# A nanobody against a Pseudomonadota nuclease

The nanobody studied here covers a patch of helices and neighbouring loops on a nuclease from Pseudomonadota, where nonpolar side chains lie among charged ones. All structures and effects on binding are computational judgements, not measurements.

Target sequence: MRLVIFLLTLSALGQSAFAETVITGDQFRVVDGDTVHIGSHKIRLIGIDAPERHQQCRNDENIRWDCGRVATDMLAGMLESADGGIRCVITGRDKYQRLLGTCYANMGDGGSVEGGIDVQKALIRSGFAVAEYADQYIPDEEAARKAERGIWSGCFTRPKKWRRKHRDCD

Starting nanobody: QVQLQESGGGLVQPGGSLRLSCAASGFTFSDYFMSWVRQAPGEGREWVSSINWDGYFKYYADSVKGRFTIARDNVKNTLYLLMDSLKSDDTAVYYCARSPGLGLYSSWGQGTQVTVSS

Numbering is sequential along each chain and follows no antibody scheme. Mutations are always in the binder, and nuclease residues are marked as the target's.

At the start, F33 in CDR1 rests on target M74 and S126. In CDR2, W53 lies against target R125, S126 and R149, F57 against target M78, M107, I117 and A122, and Y59 against target M74 and G77. CDR3 reaches target V70 through L102 and target W65 through L104. Each design is made from the best so far, the current lead, and compared with it.

## CDR2 and its neighbours

Q: What do D31->R, W53->Y, F57->I and Y59->F do together?

A: They bring a large predicted loss. The variant cannot be placed reliably on the target, so its contacts are unknown. Three aromatics that provide packing change at once, and R31 puts a positive charge where D31 grazes target R149. Any of these could contribute.

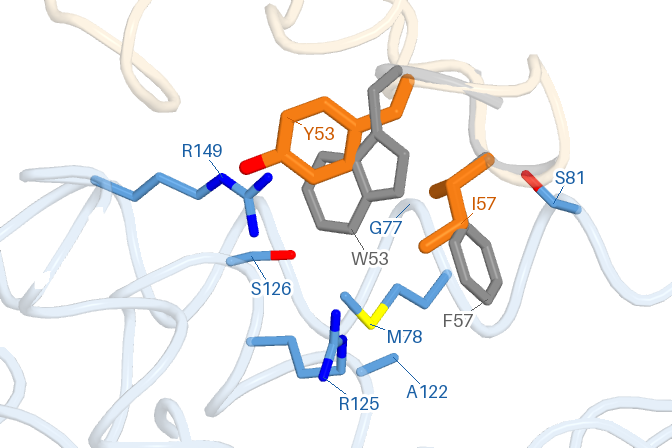
W53->Y and F57->I laid onto the earlier pose near target M78, A122, R125 and R149, with old side chains gray, new ones orange and target residues blue. These views use one predicted model apiece and draw its polar contacts as dashes; only those that persist from model to model count as bonds in the text.

Q: How does N52->T fare alone?

A: Predicted affinity rises sharply, and this becomes the current lead. Neither residue holds a steady target contact. Elsewhere, Y59 gains a hydrogen bond to the backbone of target M74, F57 meets target S81 and P100 meets target S153, while K58 loses its backbone hydrogen bond to target S81. The branched threonine may act indirectly by shaping CDR2.

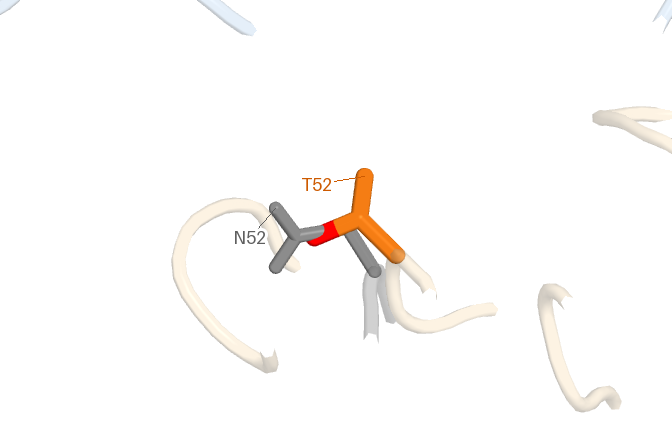
N52->T, with no target residue near enough to draw.

Q: What follows from S30->T, Y56->D, Y59->H and L102->R?

A: The design is predicted to bind much more weakly, and no dependable pose emerges. In the current lead, Y56 lies on target I117 and L102 on target V70 and M74. Placing charges against those nonpolar groups is plausibly costly, though the other two mutations may share the blame.

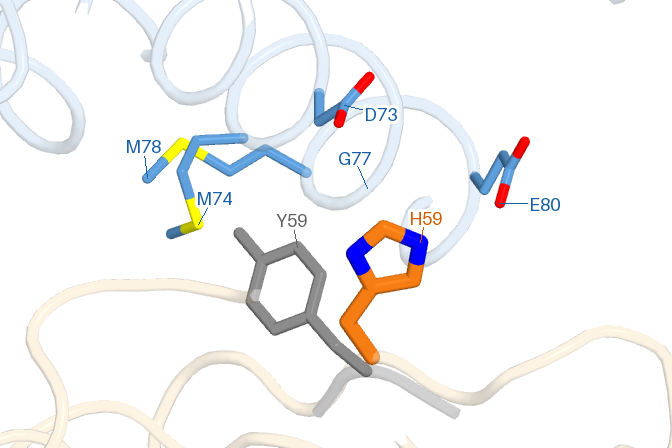
Y59->H beside target M74, G77 and M78.

## CDR3 and the edges of the site

Q: Suppose W53->F, P100->I, L102->I and L104->V are combined. What happens?

A: The result is a predicted gain, and all four are carried forward. F53 keeps target R125 and R149 but releases target S126. I100 trades proline's backbone hydrogen bond with target G150 for packing against target W65 and G150. I102 stays on target M74, V104 stays on target W65, and D31 gains a salt bridge to target R149. This design alone cannot apportion the credit.

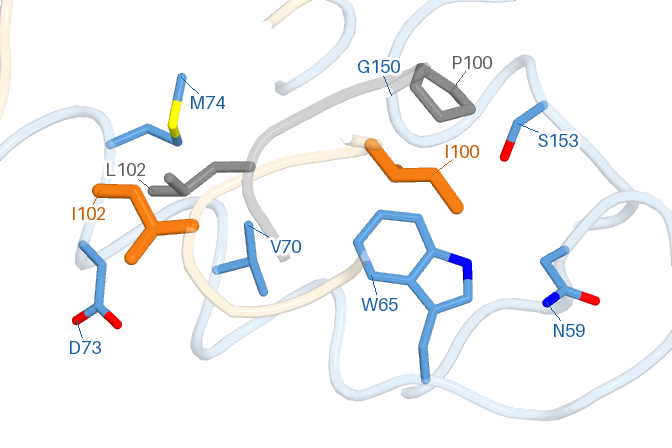
P100->I and L102->I among target W65, D73, M74 and G150.

Q: What does the reversal I100->P do?

A: It is predicted to diminish binding greatly. Isoleucine sits against target W65 and G150, whereas proline only brushes target F128, G150 and S153. This isolates position 100 and suggests that nonpolar contact with the target's tryptophan matters.

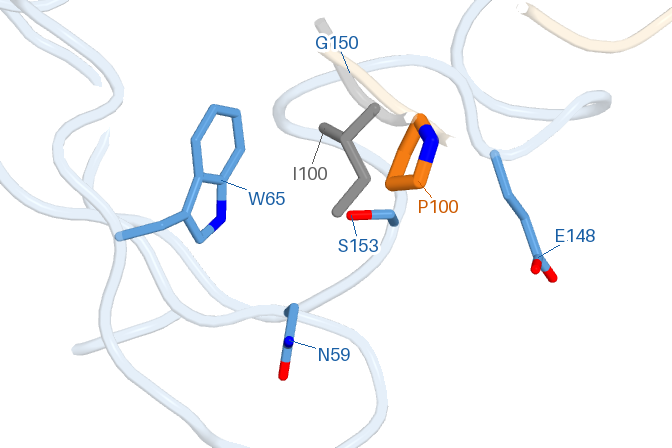
I100->P near target W65, G150 and S153.

Q: Back in CDR2, what is the effect of Y56->L?

A: Predicted affinity rises, and L56 joins the current lead. Tyrosine leans on target I117, while leucine only skims target M107 and I117. Leucine suits those nonpolar neighbours chemically, but the lighter contact does not explain the gain.

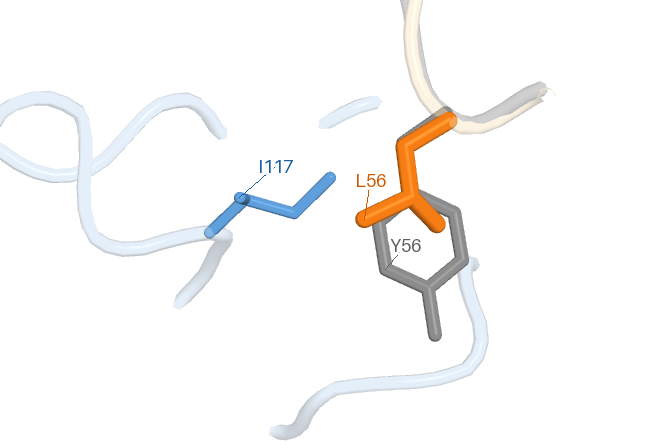
Y56->L next to target I117.

Q: What happens when G101->N adds a side chain in CDR3?

A: A large predicted loss follows. Glycine scarcely reaches target V70, M74 and F128, and asparagine presses against them. F33 also gains target F128, but I102 loses target M74. Added contact need not help: a polar amide in this oily spot may give up water and crowd its neighbour.

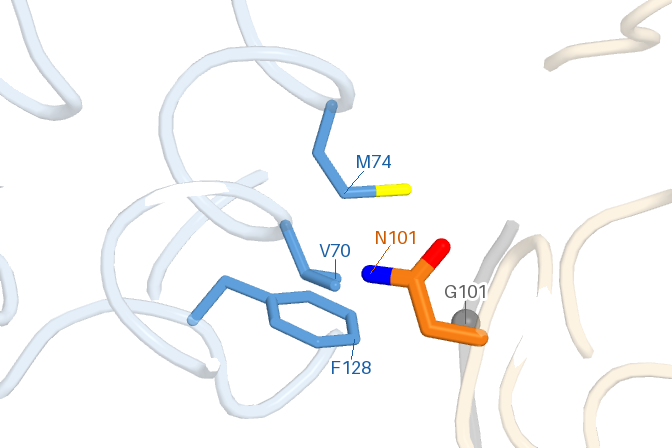
G101->N against target V70, M74 and F128.

## The helical face around target M74

Q: How do T52->V, F53->I, Y59->R and V104->N compare with the current lead?

A: Predicted affinity falls steeply. R59 forms a salt bridge with target E80 and a hydrogen bond to the backbone of target D73, and N104 hydrogen-bonds to target N59. However, position 59 no longer covers target M74, which V52 only grazes, and I53 loses target R125. The new polar bonds apparently cannot replace the aromatic packing.

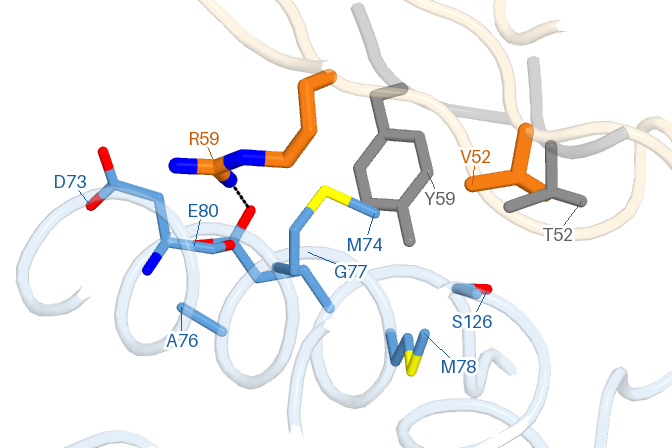
Y59->R and T52->V with target D73, M74, E80 and S126.

Q: What comes of pairing F53->L with Y59->A?

A: The pair is predicted to bind far more weakly, with no trustworthy placement. One ring is removed from target R125 and R149, the other from target M74 and G77. Flat rings lie well along arginines and over a helix glycine, so either removal could matter.

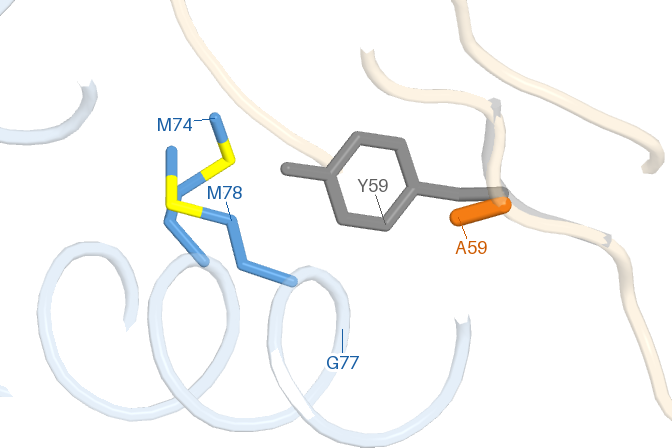
Y59->A laid onto the earlier pose beside target M74, G77 and M78.

Q: And F53->P, L56->D, I102->G and V104->T?

A: These give a large predicted loss and leave the pose unresolved. The side chains that cover target R125, R149, M74 and W65 become smaller or more polar, and a charge replaces the leucine near target I117. Proline and glycine may also disturb the loops.

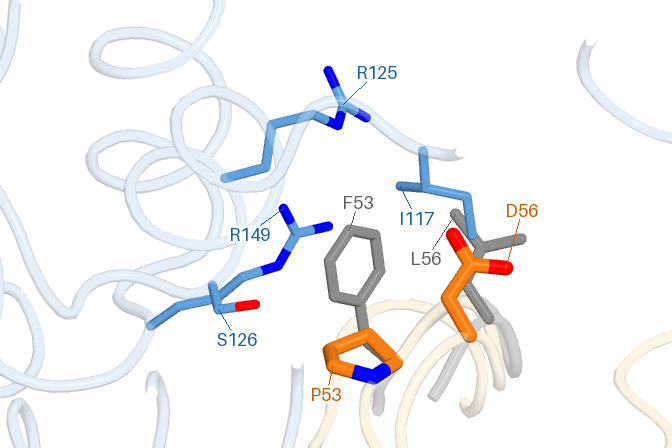
F53->P and L56->D near target I117, R125 and R149.

Q: What does I102->G do by itself?

A: It is predicted to diminish binding severely. Isoleucine's contact with target M74 disappears, and glycine just grazes target V70. I100 also loses target G150, although F33 picks up target S126 and F128. I102 probably both covers the methionine and steadies CDR3.

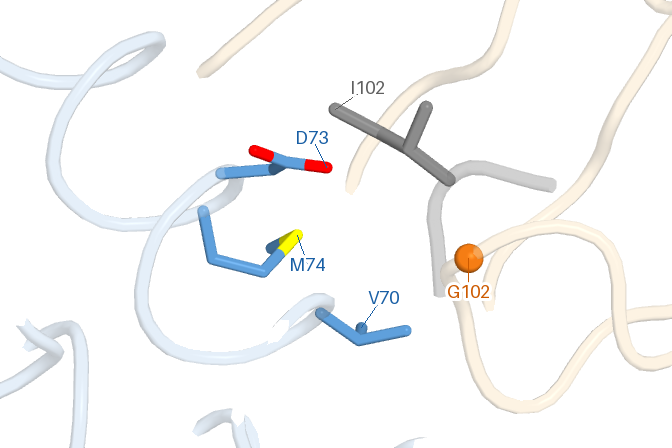
I102->G beside target V70, D73 and M74.

Q: Where do F33->W, F53->W, Y59->L and I102->T leave the design?

A: Its predicted affinity falls far below that of the current lead. W33 adds target F128, W53 adds target S126, and L59 keeps target M74 and G77. Yet T102 loses target M74, and D31 loses both target A147 and its salt bridge to target R149. The bulkier rings may shift the fit, but no mutation is isolated.

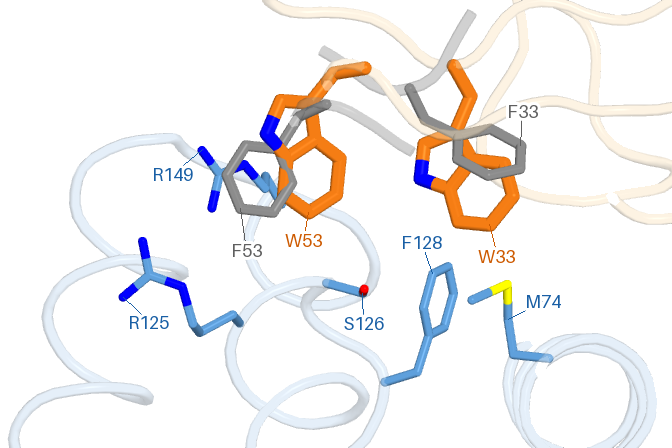
F53->W and F33->W among target M74, R125, S126, F128 and R149.

## Around target R149 and W65

Q: What is the outcome of D31->N, T52->S, Y59->H and I100->Q?

A: It is a large predicted loss. Neutral N31 hydrogen-bonds to the backbone of target A147 but gives up the salt bridge to target R149. H59 loses target M74, and S52 has no steady contact. Q100 keeps target W65 and hydrogen-bonds to target S153, yet leaves target G150. Several lost contacts may add up.

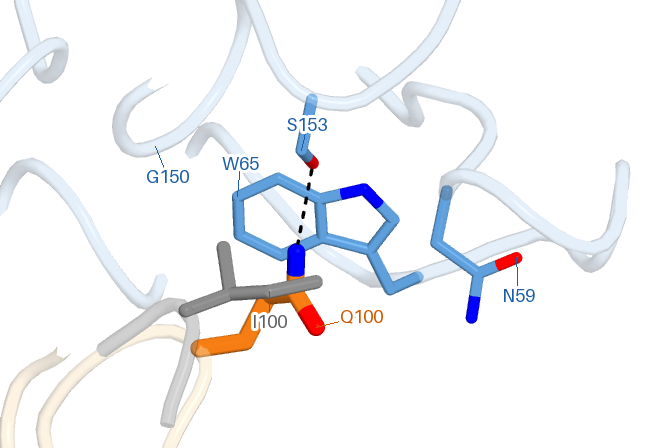
I100->Q with target W65, G150 and S153.

Q: How does D31->N fare with I100->E?

A: Predicted affinity falls, though less steeply than in the previous design. The bridge to target R149 is again missing. E100 touches target N59 and W65 but sits near the like charge of target D60, and I102 loses target M74. A new salt bridge from binder R98 to target D60 may partly compensate.

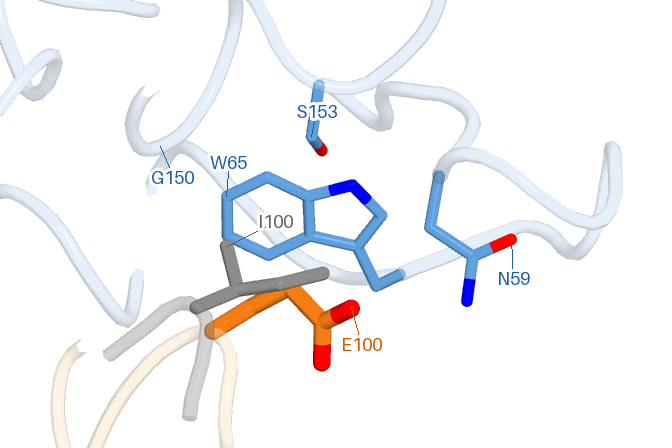
I100->E with target N59, W65, G150 and S153.

## CDR1 and the target's methionines

Q: What do F33->I and F57->E do?

A: They are predicted to diminish binding greatly, and the complex has no reliable arrangement. F33 normally covers target M74, and F57 fills the nonpolar patch of target M78, M107, I117 and A122. Burying glutamate there is a likely penalty, although I33 may also fit poorly.

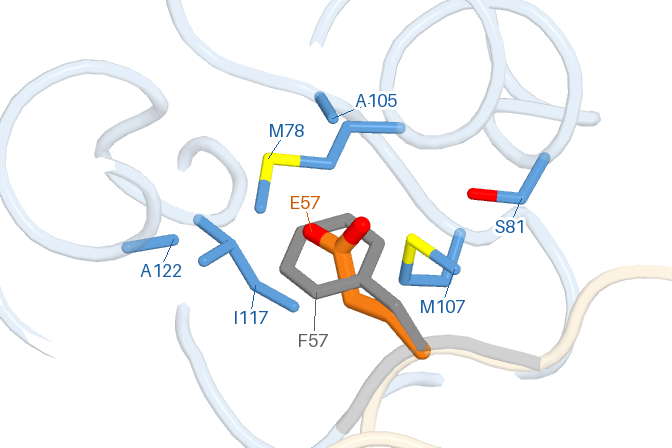
F57->E laid onto the earlier pose among target M78, M107, I117 and A122.

Q: What about Y32->H with F33->M?

A: This design is predicted to bind more tightly and becomes the current lead. M33 rests on target M74 as phenylalanine does, and H32 lightly meets target A147, whereas tyrosine has no steady partner. Flexible methionine may fit more comfortably, but such similar contacts do not settle the cause.

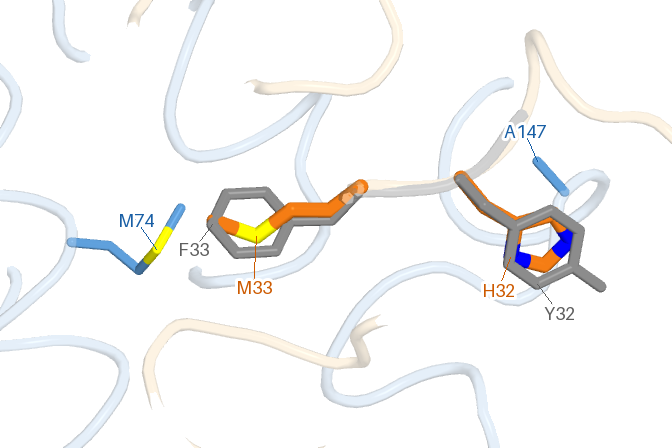
F33->M and Y32->H near target M74 and A147.

## The whole interface

The best design carries Y32->H, F33->M, N52->T, W53->F, Y56->L, P100->I, L102->I and L104->V. It shows a large predicted gain over the start, with a confidently modelled interface.

Final nanobody: QVQLQESGGGLVQPGGSLRLSCAASGFTFSDHMMSWVRQAPGEGREWVSSITFDGLFKYYADSVKGRFTIARDNVKNTLYLLMDSLKSDDTAVYYCARSIGIGVYSSWGQGTQVTVSS

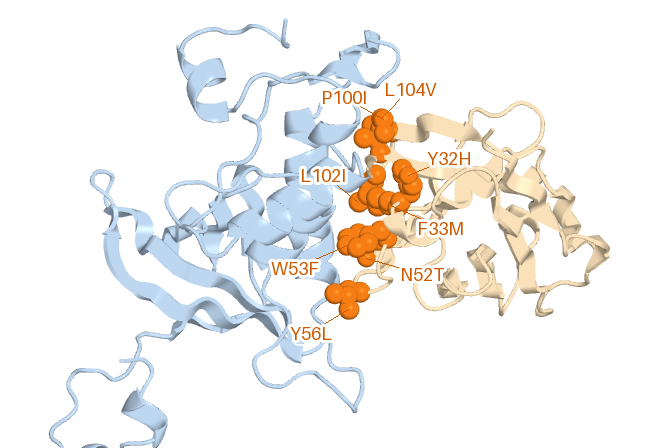
The final complex, with the target pale blue, the binder pale orange and side chains that differ from the start as orange spheres.

The predictions favor nonpolar cover for target M74, supplied by M33, Y59 and I102, with F57 in the patch beside target M78 and L56 at target I117. They favor branched aliphatic residues at 100 and 104 against target W65, and the F53 ring along target R125 and R149. Charges sit where they have partners: D31 with target R149, and framework K65 with target E80.

Single mutations give the firmest evidence, favoring threonine over asparagine at 52, leucine over tyrosine at 56, isoleucine over proline at 100, glycine over asparagine at 101, and isoleucine over glycine at 102. Combined mutations argue more tentatively against charges at 56, 57, 100 or 102, against losing the acid at 31, and against giving up the aromatic ring at 53 or the tyrosine at 59. In these predictions, new hydrogen bonds do not make up for lost nonpolar packing.